# Stepwise Substitutions in a Minibinder Against an Actinomycetes Protein

The target is an unannotated protein from an Actinomycetes bacterium, or possibly one domain of it.

Target sequence: MIGAQFADANLSSSYFFMADLTGASLVRSNLSNANLQQTLLSGADLTGANLSGSYAYGSDLSAATLRSVNLANANMQNVNFSQADMTGANTSGAYFFGSTWMNTTCPNGVAISTECPV

Starting minibinder: SKLVFIMKFKSKEVMLEAFEKLEESIENDEEIKEFKPKIDYDPNNLIEIIVSPPEGMSEEEGHAVMINWMIDFLAENSDLSSQMTEFQVYPEDN

This is the structural model for those sequences.
Amino acid sequence: MIGAQFADANLSSSYFFMADLTGASLVRSNLSNANLQQTLLSGADLTGANLSGSYAYGSDLSAATLRSVNLANANMQNVNFSQADMTGANTSGAYFFGSTWMNTTCPNGVAISTECPV
Amino acid sequence: SKLVFIMKFKSKEVMLEAFEKLEESIENDEEIKEFKPKIDYDPNNLIEIIVSPPEGMSEEEGHAVMINWMIDFLAENSDLSSQMTEFQVYPEDN
């Protein structure tokens, strides 16, 4: 299934509460300060995207590609990161309490099934 | 509260094509018409859509319906959405 195409788009501060972005291309998009609460992002490609300061509480990022994503100061609490690839992600100041880690590739490039060292 | 969509495109030609397809999609969707969508564009290749949840529907439910409708539209029209440079959606109180 081809998802929505947002590559290179400026989405900053947008309200995506409960949106279904499953499989979307968000490559190099700007999602800084966006409301991503309870957003479905399973299988989405966020390579190089900027999620700094975003609020993603309760979102589903399972199997998402998060390579080189900027998560600085993002609220990533209660997020499903199962099977996500976070290689090279910037997690400075981000909150991950309550998140699910199953077969996740951590920012350091190592796959684990426990909380990533961030 | 109302929900506002702002979409900017790479060119006037792409924006006008997207505008026409949005109008057609709204006209053919009786559920979306209940949101009383107001659609317009301007010389900066920008489309604005303003919608209001229908009476009896909560704001949260109405916002989710319209956001997901727009996401589906963009996925179905990937040739247009790939040429979009800005996409903003936000609730507007009042």

All structures and effects on binding described here were predicted by computer, and none was measured at the bench.

## Step 1

Changing the binder's histidine 63 to leucine and phenylalanine 87 to tryptophan greatly reduced predicted binding. His63, on helix 3, had rested against the target's Tyr15. Phe87, on strand 4, had packed against the target's Phe6, Leu11 and Phe16 while its backbone hydrogen-bonded to Asn10 and Ser14. The variant could not be placed reliably on the target. Tryptophan may have been too bulky for that hydrophobic patch, although either substitution could have been responsible.

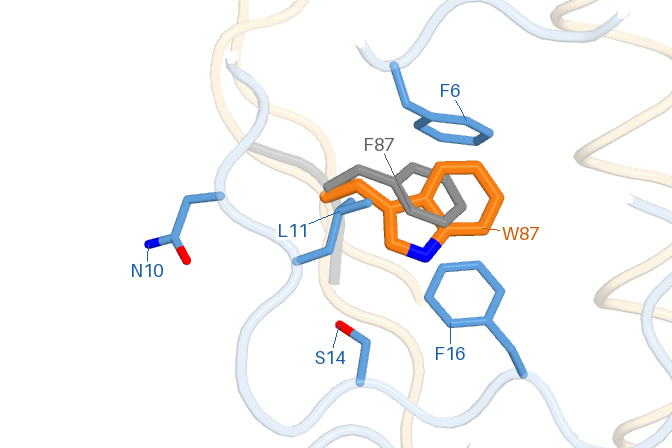
Phenylalanine 87 to tryptophan near the target's Phe6, Leu11 and Phe16, with the old side chain gray, the new one orange and target residues blue. The close-ups each come from a single predicted structure, whose polar contacts are dashed; the text follows the consensus of the predictions, so the two can differ.

## Step 2

The binder with serine 78 to lysine and tyrosine 90 to phenylalanine ranked worse than the starting design. On helix 4, Ser78 had only grazed the target's Gln5, whereas the longer lysine lay against both Ile2 and Gln5. Position 90, on strand 4, remained at the margin of the target's Tyr15. The added contacts did not explain the decline.

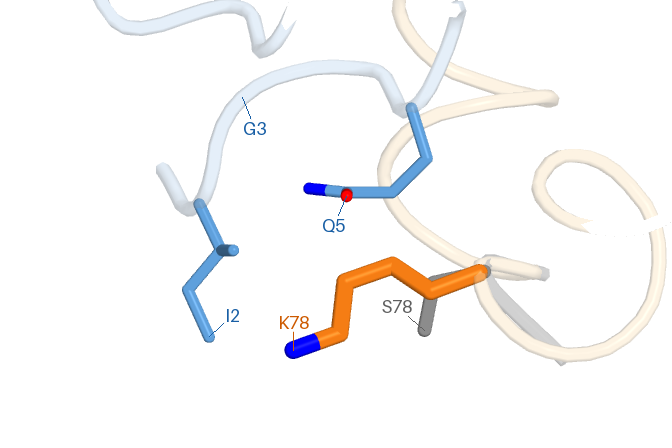
Serine 78 to lysine, with the target's Ile2, Gly3 and Gln5.

## Step 3

Serine 81 to tyrosine, made alone, ranked far worse. This helix 4 serine had made slight contact with the target's Gln5, and with tyrosine no dependable binding arrangement emerged. The position probably had too little room for an aromatic ring.

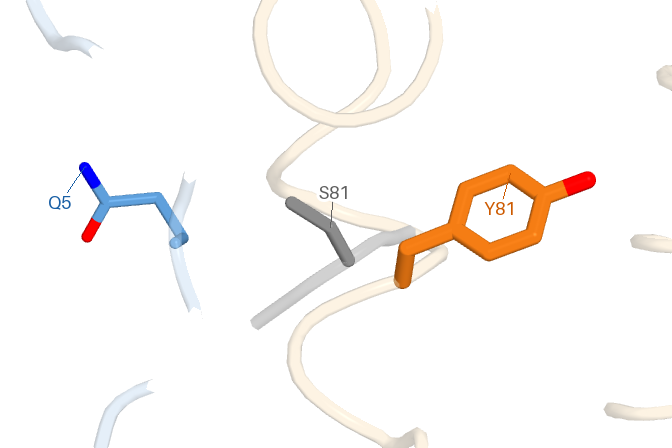
Serine 81 to tyrosine beside the target's Gln5.

## Step 4

Predicted binding improved with valine 89 to isoleucine, which gave a new best design so far. Both residues, on strand 4, made backbone hydrogen bonds to the target's Ser14 and Tyr15 and packed against Tyr15 and Phe16. The binder's Leu3 now reached Tyr15 as well. Isoleucine retained the β-branching that suits a strand, and its extra carbon probably filled the space beside the aromatic rings more fully.

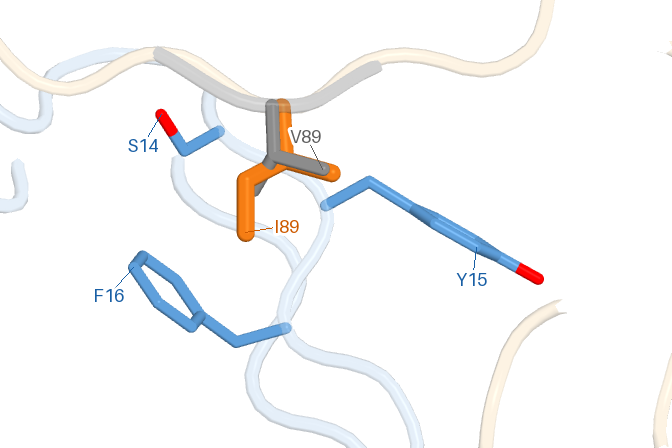
Valine 89 to isoleucine, with the target's Ser14, Tyr15 and Phe16.

## Step 5

Leucine 3 to methionine ranked worse than the best design so far. Either side chain, projecting from strand 1, touched the target's Tyr15, so no lost contact accounted for the result. The more flexible methionine may have been costlier to hold in place.

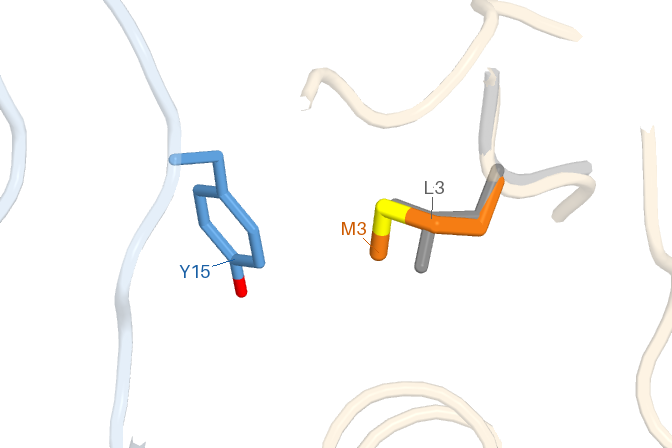
Leucine 3 to methionine next to the target's Tyr15.

## Step 6

With glutamine 88 to histidine the design ranked better, and the substitution was kept. The glutamine, on strand 4, had hydrogen-bonded to the target's Ser14 and to the backbone of Asn10. Histidine instead packed against Asn10 and Leu11 and bonded to the backbone of Ser12. Its ring may have suited this loop by offering a flat packing surface together with a polar nitrogen.

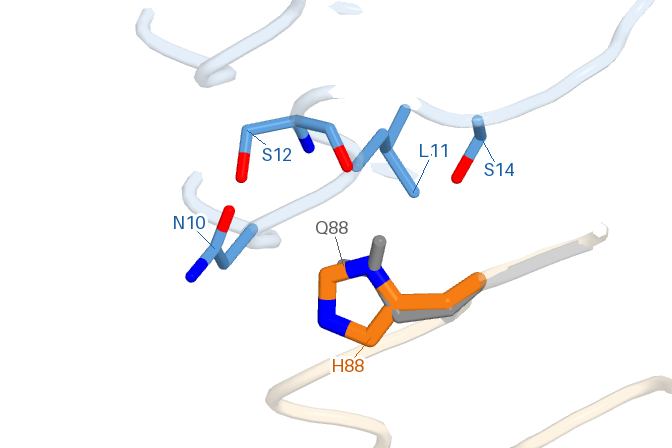
Glutamine 88 to histidine, with the target's Asn10, Leu11, Ser12 and Ser14.

## Step 7

Isoleucine 67 to threonine, asparagine 68 to tryptophan and methionine 84 to lysine together reduced predicted binding sharply. On helix 3, Ile67 had packed against the target's Tyr15 and Ala19, and Asn68 had touched Ala19 and hydrogen-bonded to the backbone of Met18 and Asp20. Met84, in a loop, had covered the target's Phe6. No reliable complex was obtained. Two hydrophobic residues had become polar or charged and a bonding amide had become a large ring, so any of the three could have done the damage.

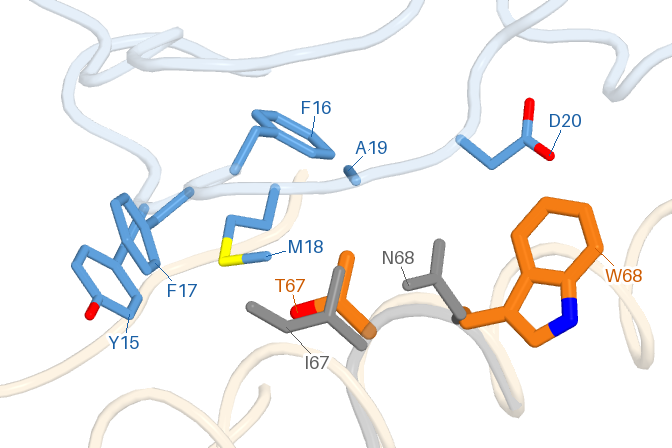
Asparagine 68 to tryptophan and isoleucine 67 to threonine, laid onto the earlier design's pose near target residues Tyr15 through Asp20.

## Step 8

A variant carrying glutamate 60 to arginine, alanine 75 to isoleucine and glutamate 86 to lysine ranked far worse. On helix 3, position 60 still met the target's Phe17, and Ile75 touched Gly3 in addition to Ala4. Position 86, on strand 4, still only brushed the target's Asn10. Despite small gains elsewhere, the binder's Thr85 lost its backbone hydrogen bond to Asn10, and His88 lost its packing there. The added bulk or the two charge reversals may have unseated the strand.

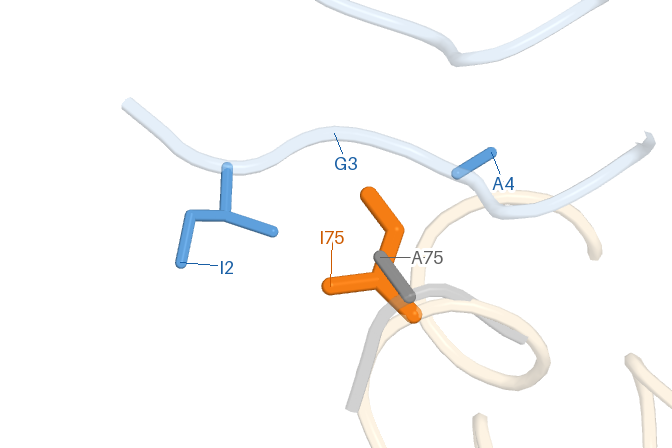
Alanine 75 to isoleucine, with the target's Ile2, Gly3 and Ala4.

## Step 9

Predicted binding was reduced by glutamate 60 to alanine combined with isoleucine 71 to leucine, both on helix 3. Alanine scarcely reached the target's Phe17, on which glutamate had rested. Leu71 kept contact with the target's Leu21 but exchanged Ala19 for Phe6, and the binder's Ala75 came away from Ala4. Either the shorter side chain or the altered branching could have loosened the helix's fit.

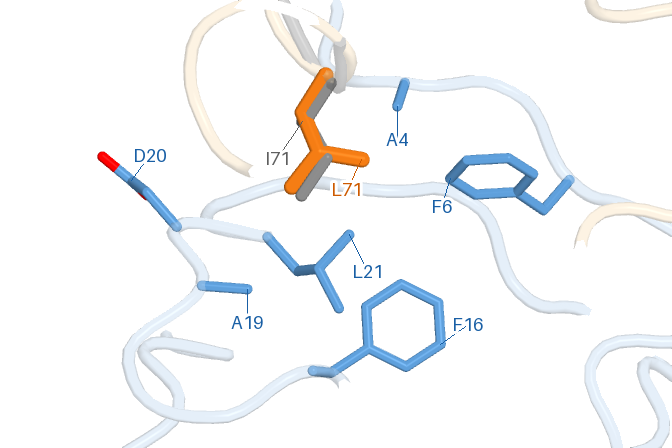
Isoleucine 71 to leucine among the target's Phe6, Phe16, Ala19 and Leu21.

## Step 10

Phenylalanine 87 to valine ranked far worse than the best design so far. Valine preserved the backbone hydrogen bonds and the packing on the target's Phe6 and Leu11, but did not reach Phe16. New contacts from the binder's Ile71 and Ala75 did not compensate. Valine was probably too short to fill this hydrophobic site.

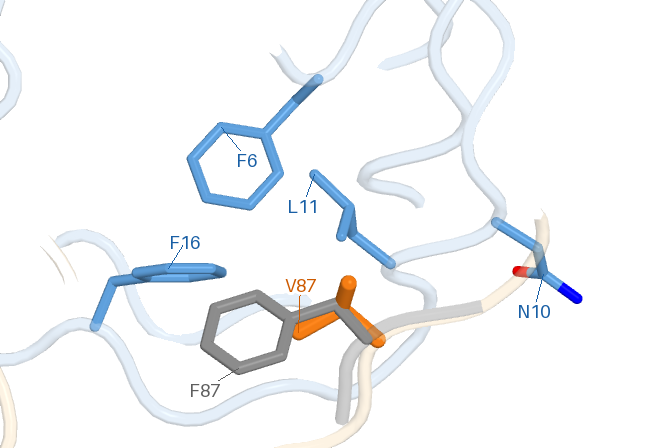
Phenylalanine 87 to valine, with the target's Phe6, Asn10, Leu11 and Phe16.

## Step 11

Glutamate 86 to serine reduced predicted binding. Serine packed against the target's Asn10, which glutamate had only skimmed, so the contacts offered no explanation. The longer, charged side chain may have contributed in some other way.

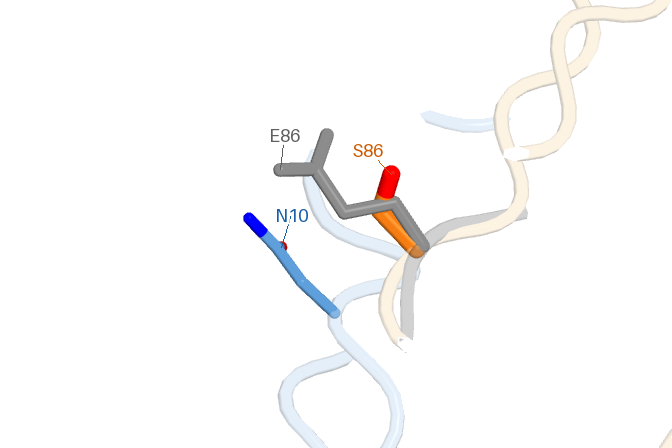
Glutamate 86 to serine beside the target's Asn10.

## Step 12

Serine 82 to lysine with phenylalanine 87 to leucine ranked better, and both were carried forward. On helix 4, lysine laid its long chain against the target's Gln5, which serine had hardly reached. Leu87 kept the backbone bonds and the packing on the target's Phe6 and Leu11, while the binder's Ile71 gained contact with Asp20. Like valine, leucine lacked the Phe16 contact, so that loss alone was unlikely to explain step 10. Leucine may have filled the site better than valine, but its effect could not be separated from that of Lys82.

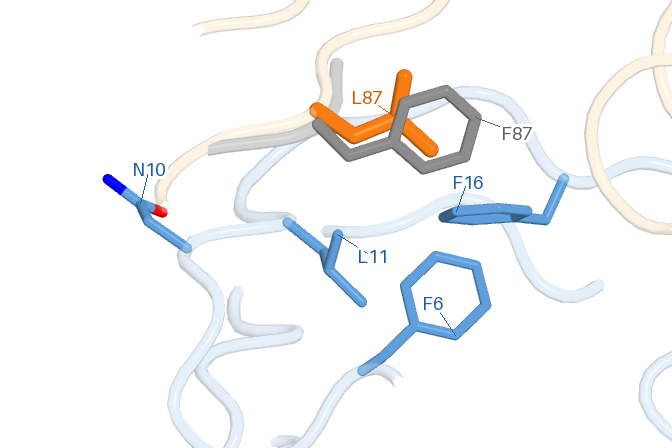
Phenylalanine 87 to leucine, with the target's Phe6, Asn10, Leu11 and Phe16.

## Step 13

The combination of glutamate 60 to asparagine, alanine 75 to glutamine and serine 81 to tyrosine greatly reduced predicted binding. Glu60 and Ala75 had packed against the target's Phe17 and Ala4, respectively, and Ser81 by now hydrogen-bonded to the backbone of Gln5. The variant's position on the target was uncertain. Tyr81 could not have made serine's bond in the same geometry and, given step 3, may have been enough to cause the drop.

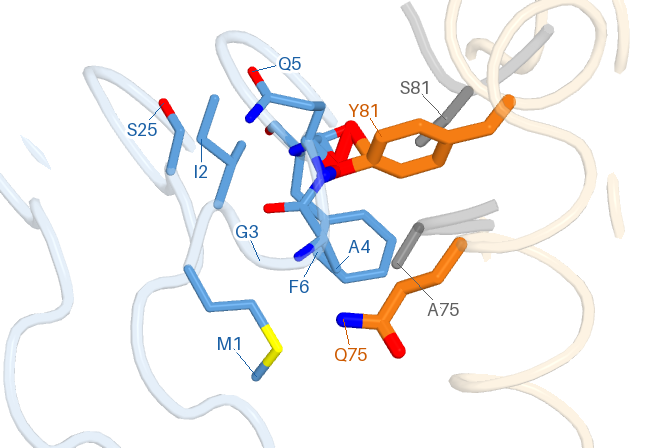
Serine 81 to tyrosine and alanine 75 to glutamine near target residues Met1 through Phe6.

## Step 14

Glutamate 76 to serine left predicted binding essentially unchanged and was not kept. Neither residue at this helix 3 position made lasting contact with the target, which probably explained the tolerance.

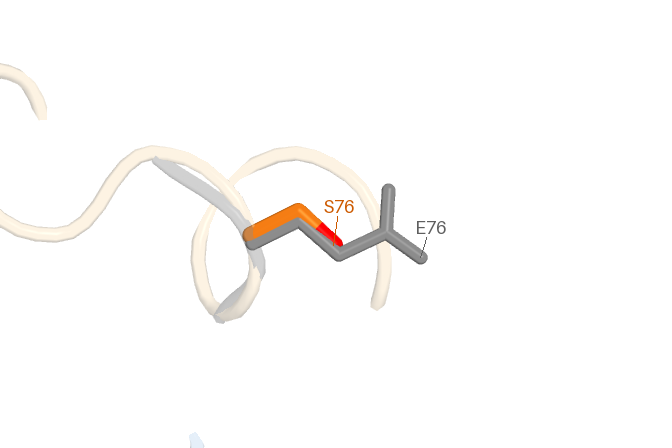
Glutamate 76 to serine, with no target residue close enough to draw.

## Step 15

With glutamate 60 to leucine, leucine 87 to valine and tyrosine 90 to aspartate, the design ranked far worse. Leu60 still met the target's Phe17 and Val87 kept leucine's partners, but Asp90 lost the faint contact with Tyr15. The binder's Glu86 and His88 stopped packing on the target's Asn10, and Ile71 left Asp20. Step 10 made Val87 a likely contributor, although the other substitutions may have added to the loss.

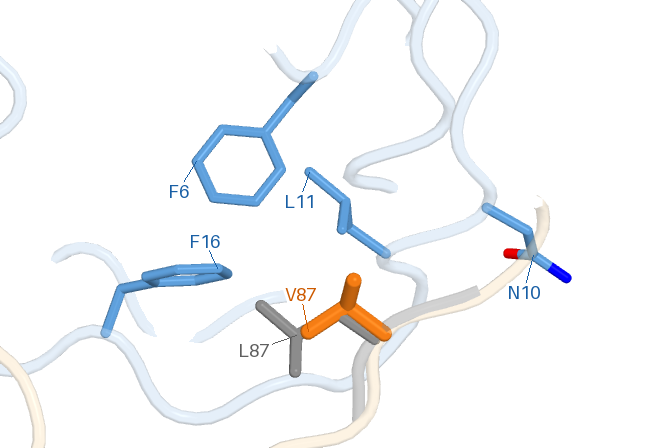
Leucine 87 to valine, with the target's Phe6, Asn10, Leu11 and Phe16.

## Step 16

Isoleucine 49 to valine, histidine 63 to phenylalanine and alanine 64 to arginine improved predicted binding, and all three entered the best design so far. Position 49, on strand 3, stayed clear of the target. On helix 3, Phe63 took over histidine's contact with the target's Tyr15, and Arg64 packed on Met18, which alanine had only grazed. The binder's Glu60 also reached Met18, Ile71 traded Asp20 for Phe16, and Leu3 left Tyr15. A less polar ring against tyrosine and a long chain against methionine were plausible benefits, but neither was tested alone.

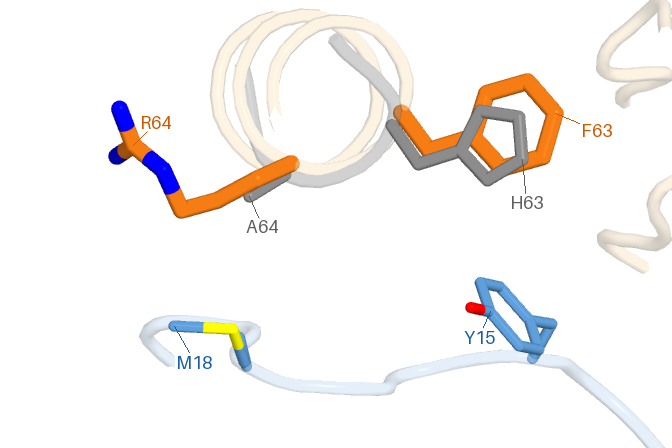
Histidine 63 to phenylalanine and alanine 64 to arginine, with the target's Tyr15 and Met18.

## Step 17

Valine 65 to isoleucine together with glutamate 76 to serine ranked about the same, and neither was retained. Both helix 3 positions lay outside the interface before and after substitution.

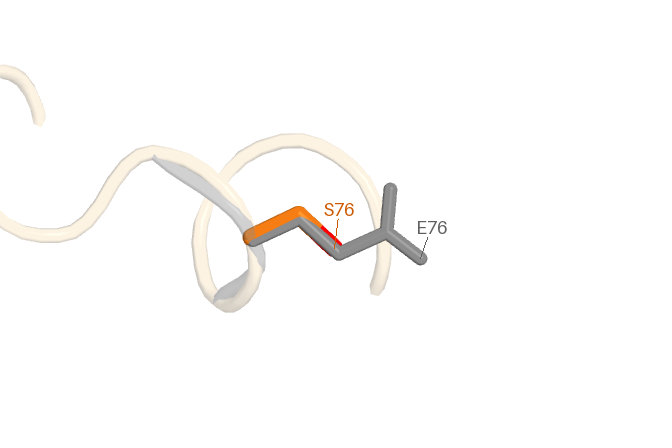
Glutamate 76 to serine, with no target residue within drawing range.

## Step 18

Predicted binding was practically unchanged by isoleucine 50 to threonine, so the best design so far stood. This strand 3 position had no persistent target contact with either the hydrophobic or the polar side chain.

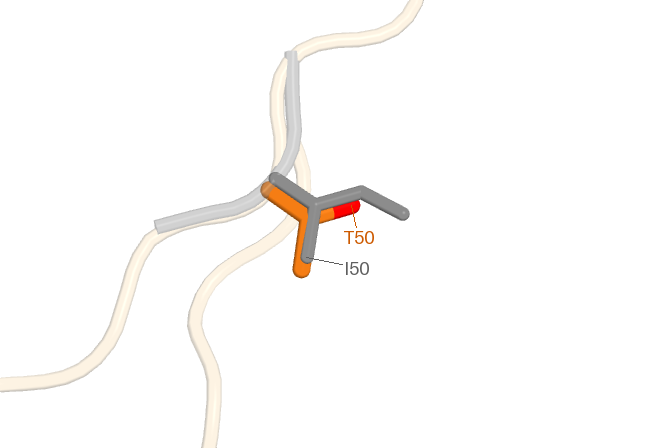
Isoleucine 50 to threonine, with no target residue near enough to show.

## The final design

The best design overall came from step 16 and carried Val49, Phe63, Arg64, Lys82, Leu87, His88 and Ile89. It ranked far better than the starting design, and its interface was predicted with confidence.

Final minibinder: SKLVFIMKFKSKEVMLEAFEKLEESIENDEEIKEFKPKIDYDPNNLIEVIVSPPEGMSEEEGFRVMINWMIDFLAENSDLSKQMTELHIYPEDN

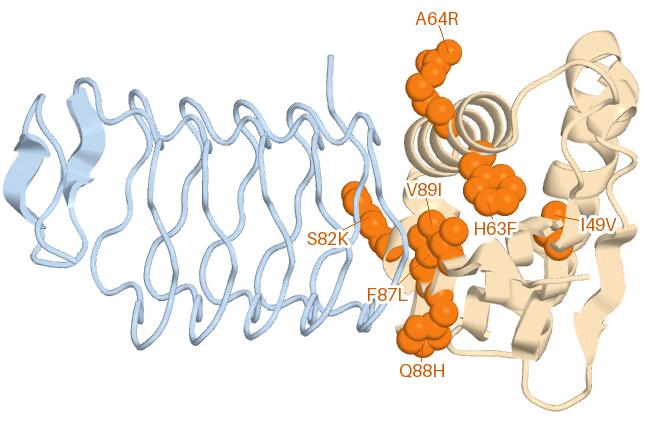
The final complex, with the target pale blue, the binder pale orange and the side chains that differ from the start as orange spheres.

## What the predictions favored

The predictions favored a binder that held the target's loops with strand 4 and helix 3. Along the strand, binder positions 85, 87 and 89 made backbone hydrogen bonds to the target's Asn10, Ser14 and Tyr15. Position 87 suited phenylalanine or leucine, and in the final complex Leu87 reached Phe16 as well as Phe6 and Leu11. Isoleucine at 89 and histidine at 88 each gave a predicted improvement on its own.

The favored design also covered the target's Tyr15 with Phe63, Ile67 and Pro91, its Phe6 with Leu74 and Met84, and its Phe16 and Leu21 with Ile71. The binder's Asn68 bonded to the backbone of the target's Asp20. Long side chains at binder positions 60, 64 and 82 lay against the target's Phe17, Met18 and Gln5, while small ones at 75 and 81 fitted beside Ala4 and Gln5. Support for these choices came from contacts or combined substitutions, apart from the single test at 81.

The clearest substitutions to avoid were tyrosine at 81 and valine at 87, followed by methionine at 3 and serine at 86. Tryptophan at 68 or 87 and larger residues at 75 were suspect, but appeared only in combinations. Substitutions at 50, 65 and 76, away from the target, made little difference to predicted binding.